# Side-chain swaps in a nanobody designed against a PRC-barrel protein

Our target was a PRC-barrel domain-containing protein from a Euryarchaeota archaeon.

Target sequence: MRELQRRWRNTIRIDEKLYAPDELRDRAVLDNDGADIGNVIGLVKLKRTYKGLVIRPHFRMKTKYNLPETIIVPVGQLSRTTARLDEIILKCSAKRLTTLPSYLKLNSNDVSFDDE

Starting nanobody, numbered sequentially along the chain: QVQLVESGGGLVQAGGSLRLSCAASGNISDLRTMGWYRQTPGSQRELVATIGSLGNTYAGNTNYVDSVKGRFTISGDNAKNTVYLQMSSLKPEDTAVYYCNLLNWDWDDPDPDNYWGQGTQVTVSS

The predicted pose of the binder on its target:
């Protein structure tokens, strides 16, 4: 039981697939219209489960939407991955991201690829 | 459930200042967006300003409608789940009912819960 729970807690579900943290490193993140937002640079882990992605938006997206240097995307916003490159597709538009709280200050234990 | 209590509205001369407050209570998410909208009779509610929060950490991402930039400032006290709108250089066209808004985001659910205050009247006389 405890070992199975650790395995599930060390993965992120996107649609029907489970991913280890290192499989998500540097993956492209696209909005629901296919716009390339940026790349995964970390994960948010709270209470021993992964809750979201930390993304560095591309410069073009930062200027177009006035986004910060990093943003947090909760796992509930993740729709699916693409078959060939496992790009991550969001359920929301890039514009919608401006209404999400920016991630600014969490403990180092809460944000990292350390658990990979 | 979430309750929002606005305060600070009233009558003020053009060029004057007001400070609105909105205190949220109840089941407040770690992920939330709070802000202010305003409405005049016969029009839809329009965004004025928003601010995002994560837990007790001030997120710092703010958005303003262009007509209030440089005059209005939104800020928050996340430990109290309270946001403030400092309105300066007020103009008669700022006259409206101002509504507090809270979006309660969930880590797992893509659709936030949306809450509104009762509104507070701001009247700017010339």

All structures and binding effects here were computed rather than measured, and only experiments could confirm them.

## 1. T33I + W107F

We began with T33I in the nanobody's CDR1 and W107F in CDR3, and got a poorer predicted binder than the starting design, our initial reference. The mutant could not be placed reliably on the target.

Consider what those two residues had been doing. T33 had hydrogen-bonded to the backbone of target T99, which an isoleucine side chain cannot do. W107 had rested against target V44, L46, K51, I72 and P74, while its backbone bonded to that of V75 and G76. Phenylalanine offers a smaller ring, so either swap could have been responsible.

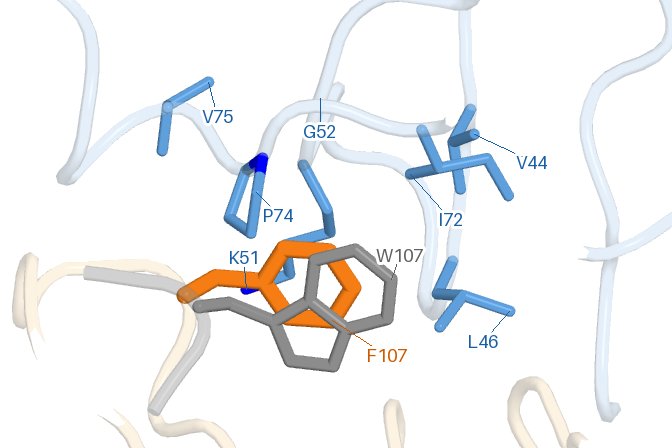
W107F beside target V44, L46, K51, I72 and P74, with the old side chain gray, the new one orange and target residues blue. Each close-up shows one of several predicted models, with close polar atoms joined by dashes; a bond that most other predictions lack is treated as absent in the text.

## 2. D30H

The CDR1 swap D30H produced a better predicted binder, which became the reference. The aspartate had made no lasting contact, whereas histidine lay against target F113, a strand residue. Its flat ring plausibly suited that aromatic neighbor better than a carboxylate did. Nanobody L54 also picked up target I72 and F113, and T33 drew against target T99, although W107 lost target L46.

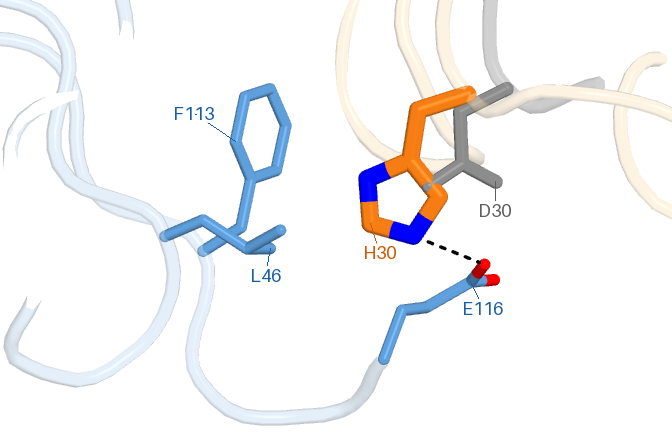
D30H with target L46, F113 and E116.

## 3. W107N

With W107N in CDR3, we had a poorer predicted binder. The tryptophan had covered target V44, K51, I72, P74 and F113. Asparagine held no stable contact, and even the backbone bonds to target V75 and G76 disappeared. Nanobody D106 found a salt bridge to target K51, but that did not compensate. We can infer that the big indole both covered a largely nonpolar patch and held the loop in place.

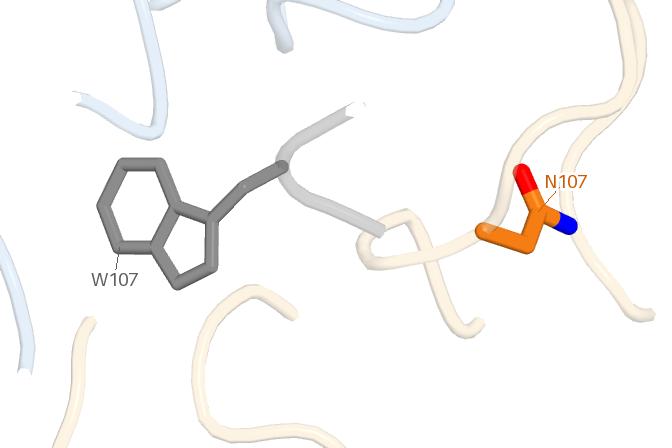
W107N, with the old nanobody overlaid on the new pose and no target residue near enough to draw.

## 4. R32K + T33A + L54F

Combining R32K + T33A in CDR1 with L54F in CDR2 gave a much poorer predicted binder, with no dependable placement on the target. R32 had only grazed target P101. Alanine removed the T33 hydroxyl that could bond to target T99, and phenylalanine added bulk where L54 had met target I72 and F113. A lost bond and crowding were both plausible, but we could not separate them.

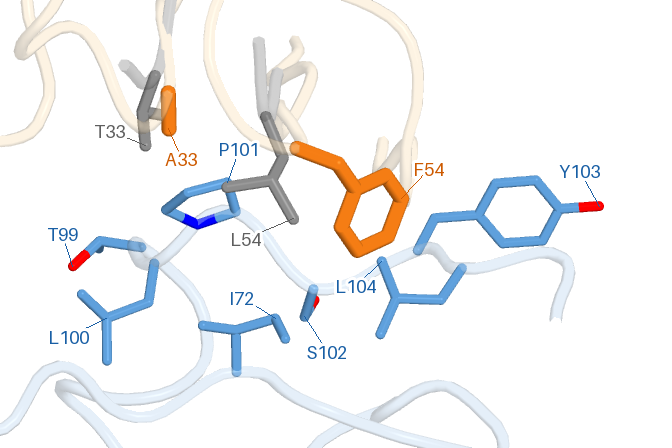
L54F and T33A, overlaid on the earlier pose, near target I72, T99, P101 and Y103.

## 5. L54F + D108P + P110V

A much poorer predicted binder also came from L54F in CDR2 with D108P + P110V in CDR3. Its position on the target was uncertain. Besides enlarging the leucine beside target I72 and F113, this mutant removed the charge that paired D108 with target K51. It also replaced P110, which had touched target K91 and bonded through its backbone to Q77. Proline restricts a backbone, so moving one may have reshaped the loop.

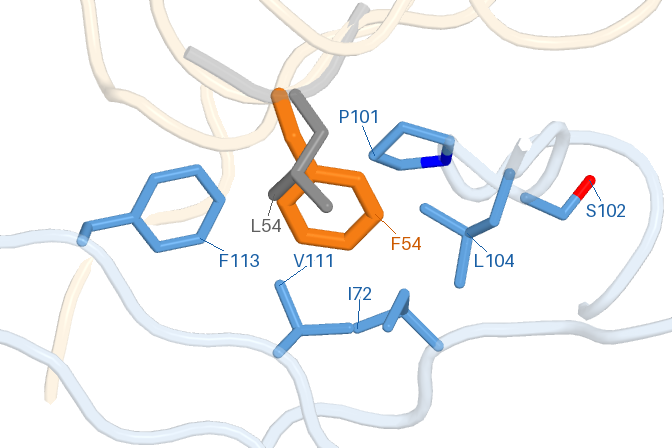
L54F, overlaid on the earlier pose, among target I72, P101, V111 and F113.

## 6. D108T

On its own, D108T in CDR3 made the nanobody a poorer predicted binder. The salt bridge to target K51 was gone, and threonine merely brushed target V75 and G76. Nanobody N63 also lost a hydrogen bond to the backbone of target T98. The simplest reading was that a neutral hydroxyl could not stand in for a negative charge opposite that lysine.

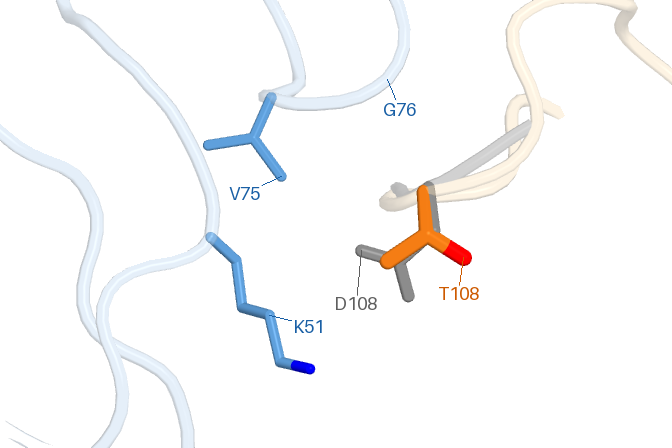
D108T with target K51, V75 and G76.

## 7. L31V + S53D + A59G

Next came L31V in CDR1 and S53D + A59G in CDR2, a far poorer predicted binder for which no trustworthy complex emerged. L31 had touched target P74 and P101, and valine has a shorter reach. S53 had lain at the edge of target P101, where a new charge might be awkward. A59 had only skimmed target Y103 and L104, though glycine could have loosened the loop. Any of these might have mattered.

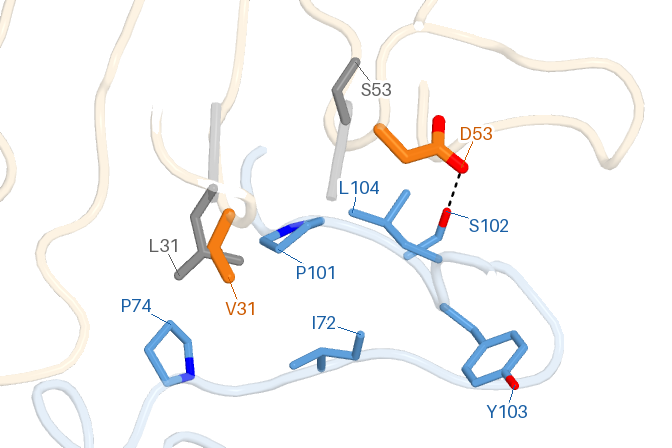
L31V and S53D near target I72, P74, P101 and Y103.

## 8. P110A

The CDR3 swap P110A left us with about as good a predicted binder as before, and the reference stayed. Alanine gave up the proline's contact with target K91 but kept the hydrogen bond to Q77. That makes sense, since the bond came from the nanobody's backbone. Elsewhere, nanobody D111 gained a salt bridge to target R96 while W107 lost target F113, so gains and losses may have cancelled.

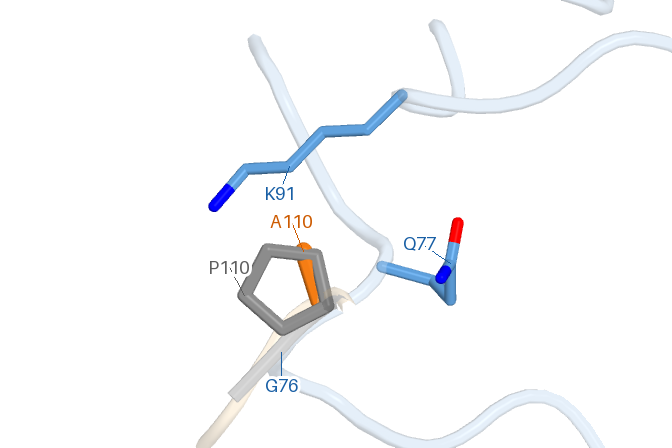
P110A with target G76, Q77 and K91.

## 9. W105Q + D109K

Pairing W105Q + D109K in CDR3 yielded a much poorer predicted binder, whose binding arrangement was unresolved. W105 had leaned on target R96, T99 and L100 and hydrogen-bonded to the T99 backbone. D109 had scarcely reached target G76. Losing the tryptophan's broad surface was one possible cause, but the charge reversal came with it.

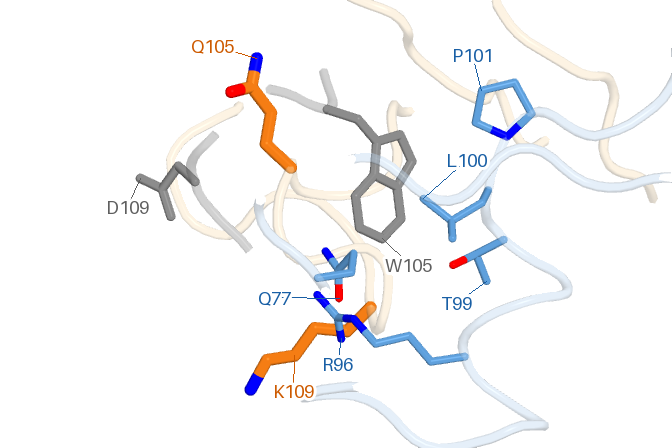
W105Q and D109K, overlaid on the earlier pose, near target Q77, R96, T99 and L100.

## 10. S53L + P110A

S53L in CDR2, joined with P110A in CDR3, gave a better predicted binder, and we carried both swaps forward. Since P110A alone had been neutral, the leucine probably made the difference, by itself or in combination.

Its own contacts did not explain why, because it just grazed target P101, as serine had. A110 again kept the backbone bond to target Q77, and D111 again paired with target R96. Nanobody L31 gained target I72 and W107 gained target G52, hinting at an indirect improvement in fit.

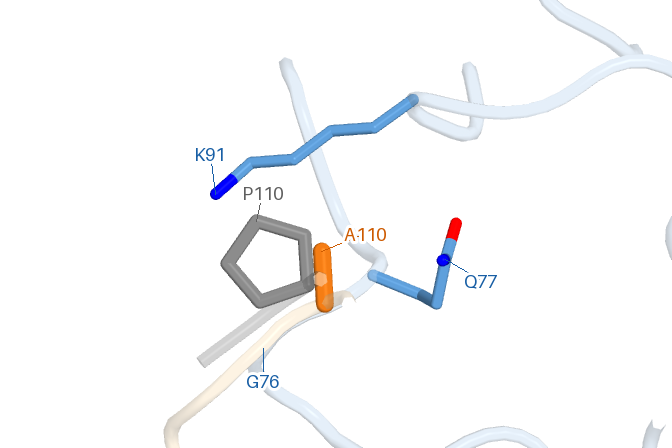
P110A beside target G76, Q77 and K91.

## 11. A59Y + W105Q + D111F

The mutant with A59Y in CDR2 and W105Q + D111F in CDR3 was a poorer predicted binder. Where alanine had made no regular contact, tyrosine only brushed target K105. Nanobody Q105 touched target P74 and P101, giving up the tryptophan's T99 and L100. Nanobody F111 traded the salt bridge to target R96 for glancing contacts there and at Q77, K91 and C92.

The whole nanobody also shifted: H30 lost target F113, and L54 lost target I72 and F113. That displacement may have cost more than any one side chain did.

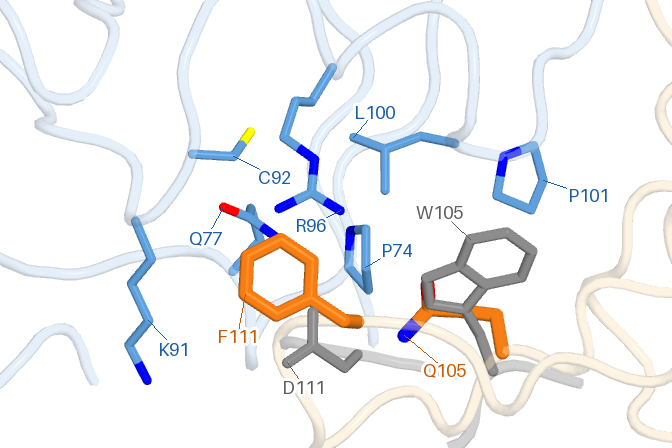
W105Q and D111F near target P74, C92, R96, L100 and P101.

## 12. L31F + G55L + D108Q

Three swaps, one per CDR, made up L31F + G55L + D108Q, a substantially poorer predicted binder. We had no reliable complex to inspect. L31 had fitted among target I72, P74 and P101, and G55 had been just within reach of target F113, so larger residues could have crowded either spot. Glutamine also removed the charge that D108 had offered target K51.

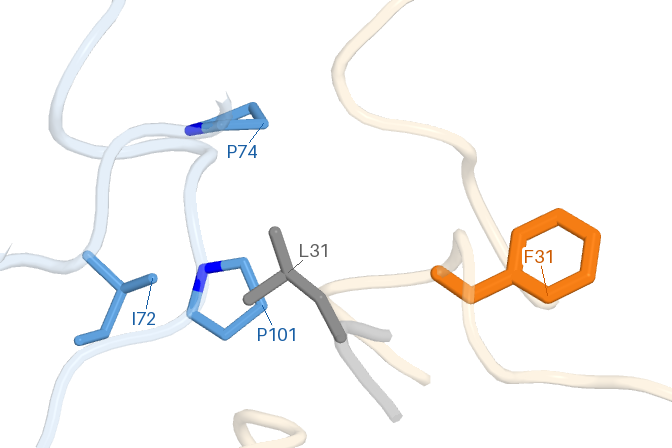
L31F, overlaid on the earlier pose, with target I72, P74 and P101.

## 13. W105Q + D109K + D111F

Within CDR3, W105Q + D109K + D111F delivered a better predicted binder, and all three swaps entered the reference. Nanobody Q105 touched target P74 in place of the tryptophan's T99, L100 and P101. K109, like the aspartate before it, only skirted target P74, G76 and Q77. Nanobody F111 gave up the salt bridge but settled against target C92, R96 and L100, and P112 reached target L100 too.

Notice that W105Q had already appeared with each partner separately, in mutants that fared worse. Perhaps phenylalanine covered surface that the tryptophan vacated, provided the nanobody held its position. Those earlier mutants differed elsewhere too, so no single swap earned the credit.

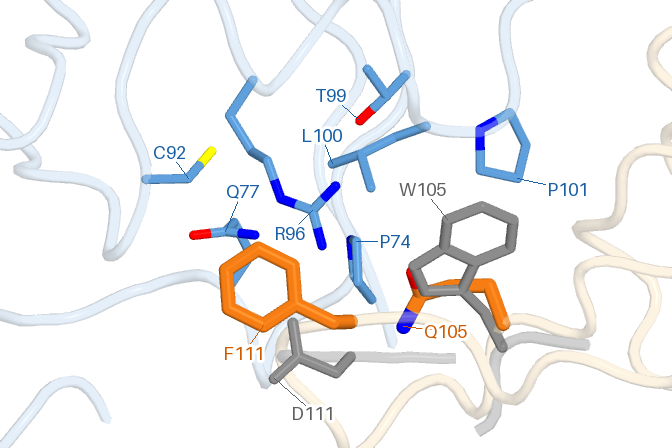
D111F and W105Q with target P74, C92, R96, T99 and L100.

## 14. L31R

One CDR1 swap, L31R, was enough to give a much poorer predicted binder, without a credible placement. Leucine had sat against target I72 and P101, both nonpolar. A long, charged arginine presumably fitted badly there. Together with the valine and phenylalanine mutants, although those carried other swaps, this suggested that both size and nonpolar character mattered.

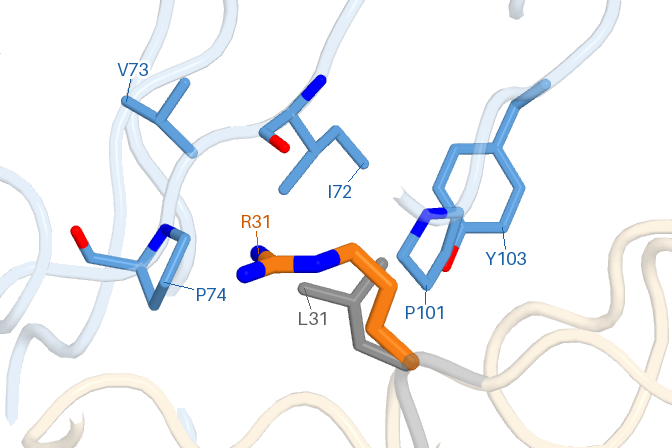
L31R, overlaid on the earlier pose, near target I72, P74, P101 and Y103.

## 15. R32K + D108F

From R32K in CDR1 and D108F in CDR3 we obtained a far poorer predicted binder, and its docking was unreliable. The first swap preserved a positive charge at the fringe of target P101. The second put an uncharged ring where aspartate had paired with target K51. Given D108T, we might suspect the lost salt bridge, but R32K was never tried alone.

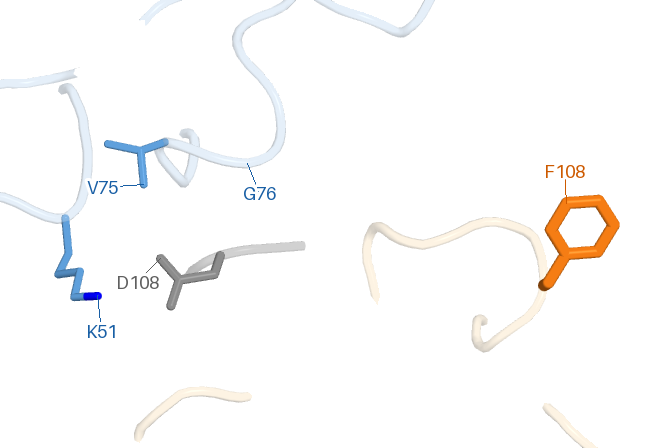
D108F, overlaid on the earlier pose, with target K51, V75 and G76.

## 16. L54F + L103Q + F111Y

L54F in CDR2 with L103Q + F111Y in CDR3 proved a much poorer predicted binder. Nanobody F54 kept target I72 and reached target V111, but lost the leucine's contacts with target Y103 and F113. Nanobody Q103 lost the leucine's faint touch on target T99 and P101. Nanobody Y111 hydrogen-bonded to the backbone of target K91 instead of lying against C92, R96 and L100.

The nanobody moved, and H30 and Y58 lost target F113 and L106, respectively. One new hydrogen bond apparently could not replace so much nonpolar contact.

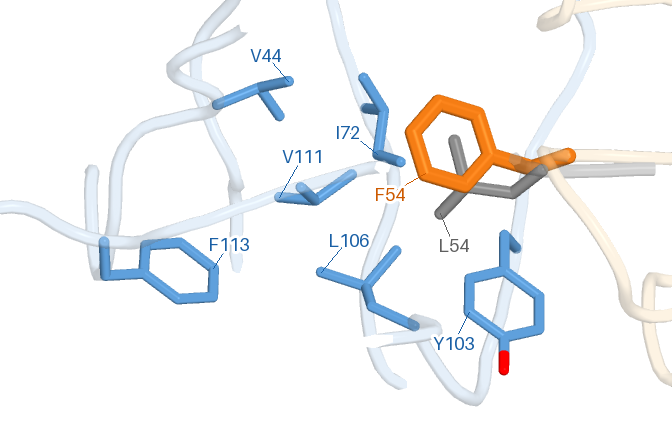
L54F among target I72, Y103, L106, V111 and F113.

## 17. H30D + Q105W + D108N

Two reversions, H30D in CDR1 and Q105W in CDR3, came with D108N and gave a far poorer predicted binder. Histidine had touched target L46 and F113 and hydrogen-bonded to target D115, whereas aspartate hardly reached L46. Tryptophan regained target T99, L100 and P101 in place of P74. Nanobody N108, though shaped like aspartate, lacked its charge and lost the bridge to target K51. The losses at positions 30 and 108 echoed the earlier single swaps, so both probably contributed.

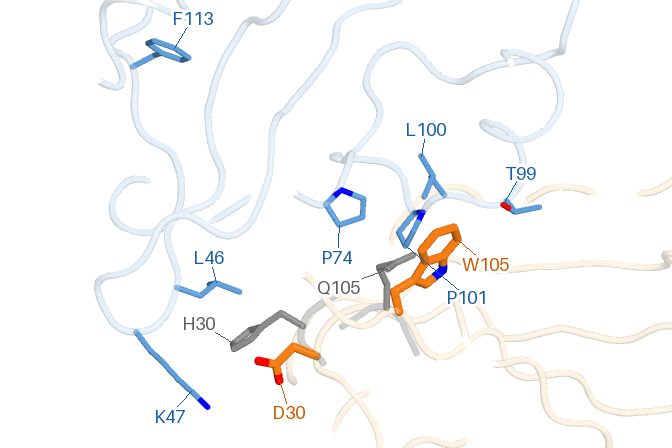
Q105W and H30D near target L46, P74, T99, L100 and F113.

## 18. Y58L + P112L

Y58L in CDR2 plus P112L in CDR3 resulted in a much poorer predicted binder. Tyrosine had reached target L106, and the shorter leucine found no consistent partner. Proline had touched target L100, while its replacement only grazed T99. Nanobody F111 also lost target C92 and R96, and W107 lost target G52. Proline's stiffness may have supported these CDR3 contacts, though the two swaps were not separated.

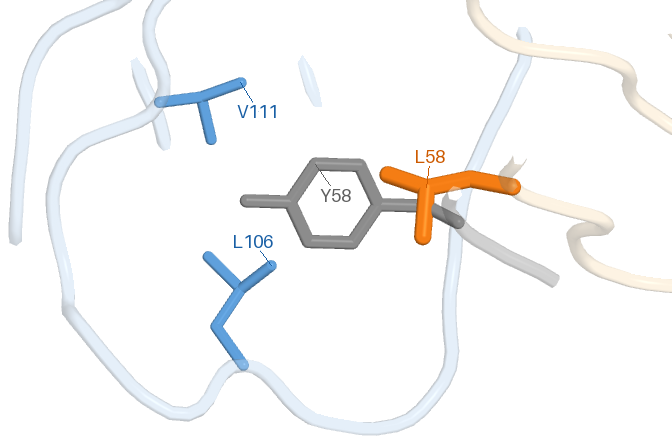
Y58L with target L106 and V111.

## What this target wants from a binder

The best design was mutant 13, carrying D30H + S53L + W105Q + D109K + P110A + D111F. It was a far better predicted binder than the start, with a confidently modelled interface.

Final sequence: QVQLVESGGGLVQAGGSLRLSCAASGNISHLRTMGWYRQTPGSQRELVATIGLLGNTYAGNTNYVDSVKGRFTISGDNAKNTVYLQMSSLKPEDTAVYYCNLLNQDWDKAFPDNYWGQGTQVTVSS

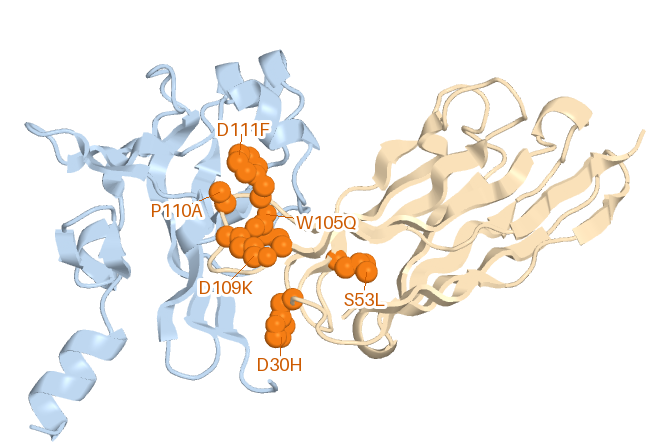
The whole final complex, with the target pale blue, the nanobody pale orange and side chains that differ from the start as orange spheres.

So what should we take away? The predictions favored tryptophan at nanobody position 107, spread across target V44, K51, G52, I72 and P74, with its backbone bonded to V75 and G76. Beside it, they favored aspartate at 108 to pair with target K51. In CDR1, they preferred histidine at 30, against target L46, F113 and D115, and leucine at 31, against target I72 and P101.

Other preferences rested on combined swaps and were less certain. These included leucine at nanobody positions 53 and 54, the latter meeting target I72, Y103 and F113, and tyrosine at 58, reaching target L106. Phenylalanine at 111 and proline at 112 covered the region around target L100. Q105 and K109 helped only as part of a set with F111. Position 110 bonded to target Q77 through its backbone and accepted either proline or alanine.

The predictions argued against shrinking nanobody W107, neutralizing D108 or putting arginine at 31, and more tentatively against enlarging L54. Overall, they favored well-fitted nonpolar and aromatic side chains, held in register by backbone hydrogen bonds and a salt bridge to target K51.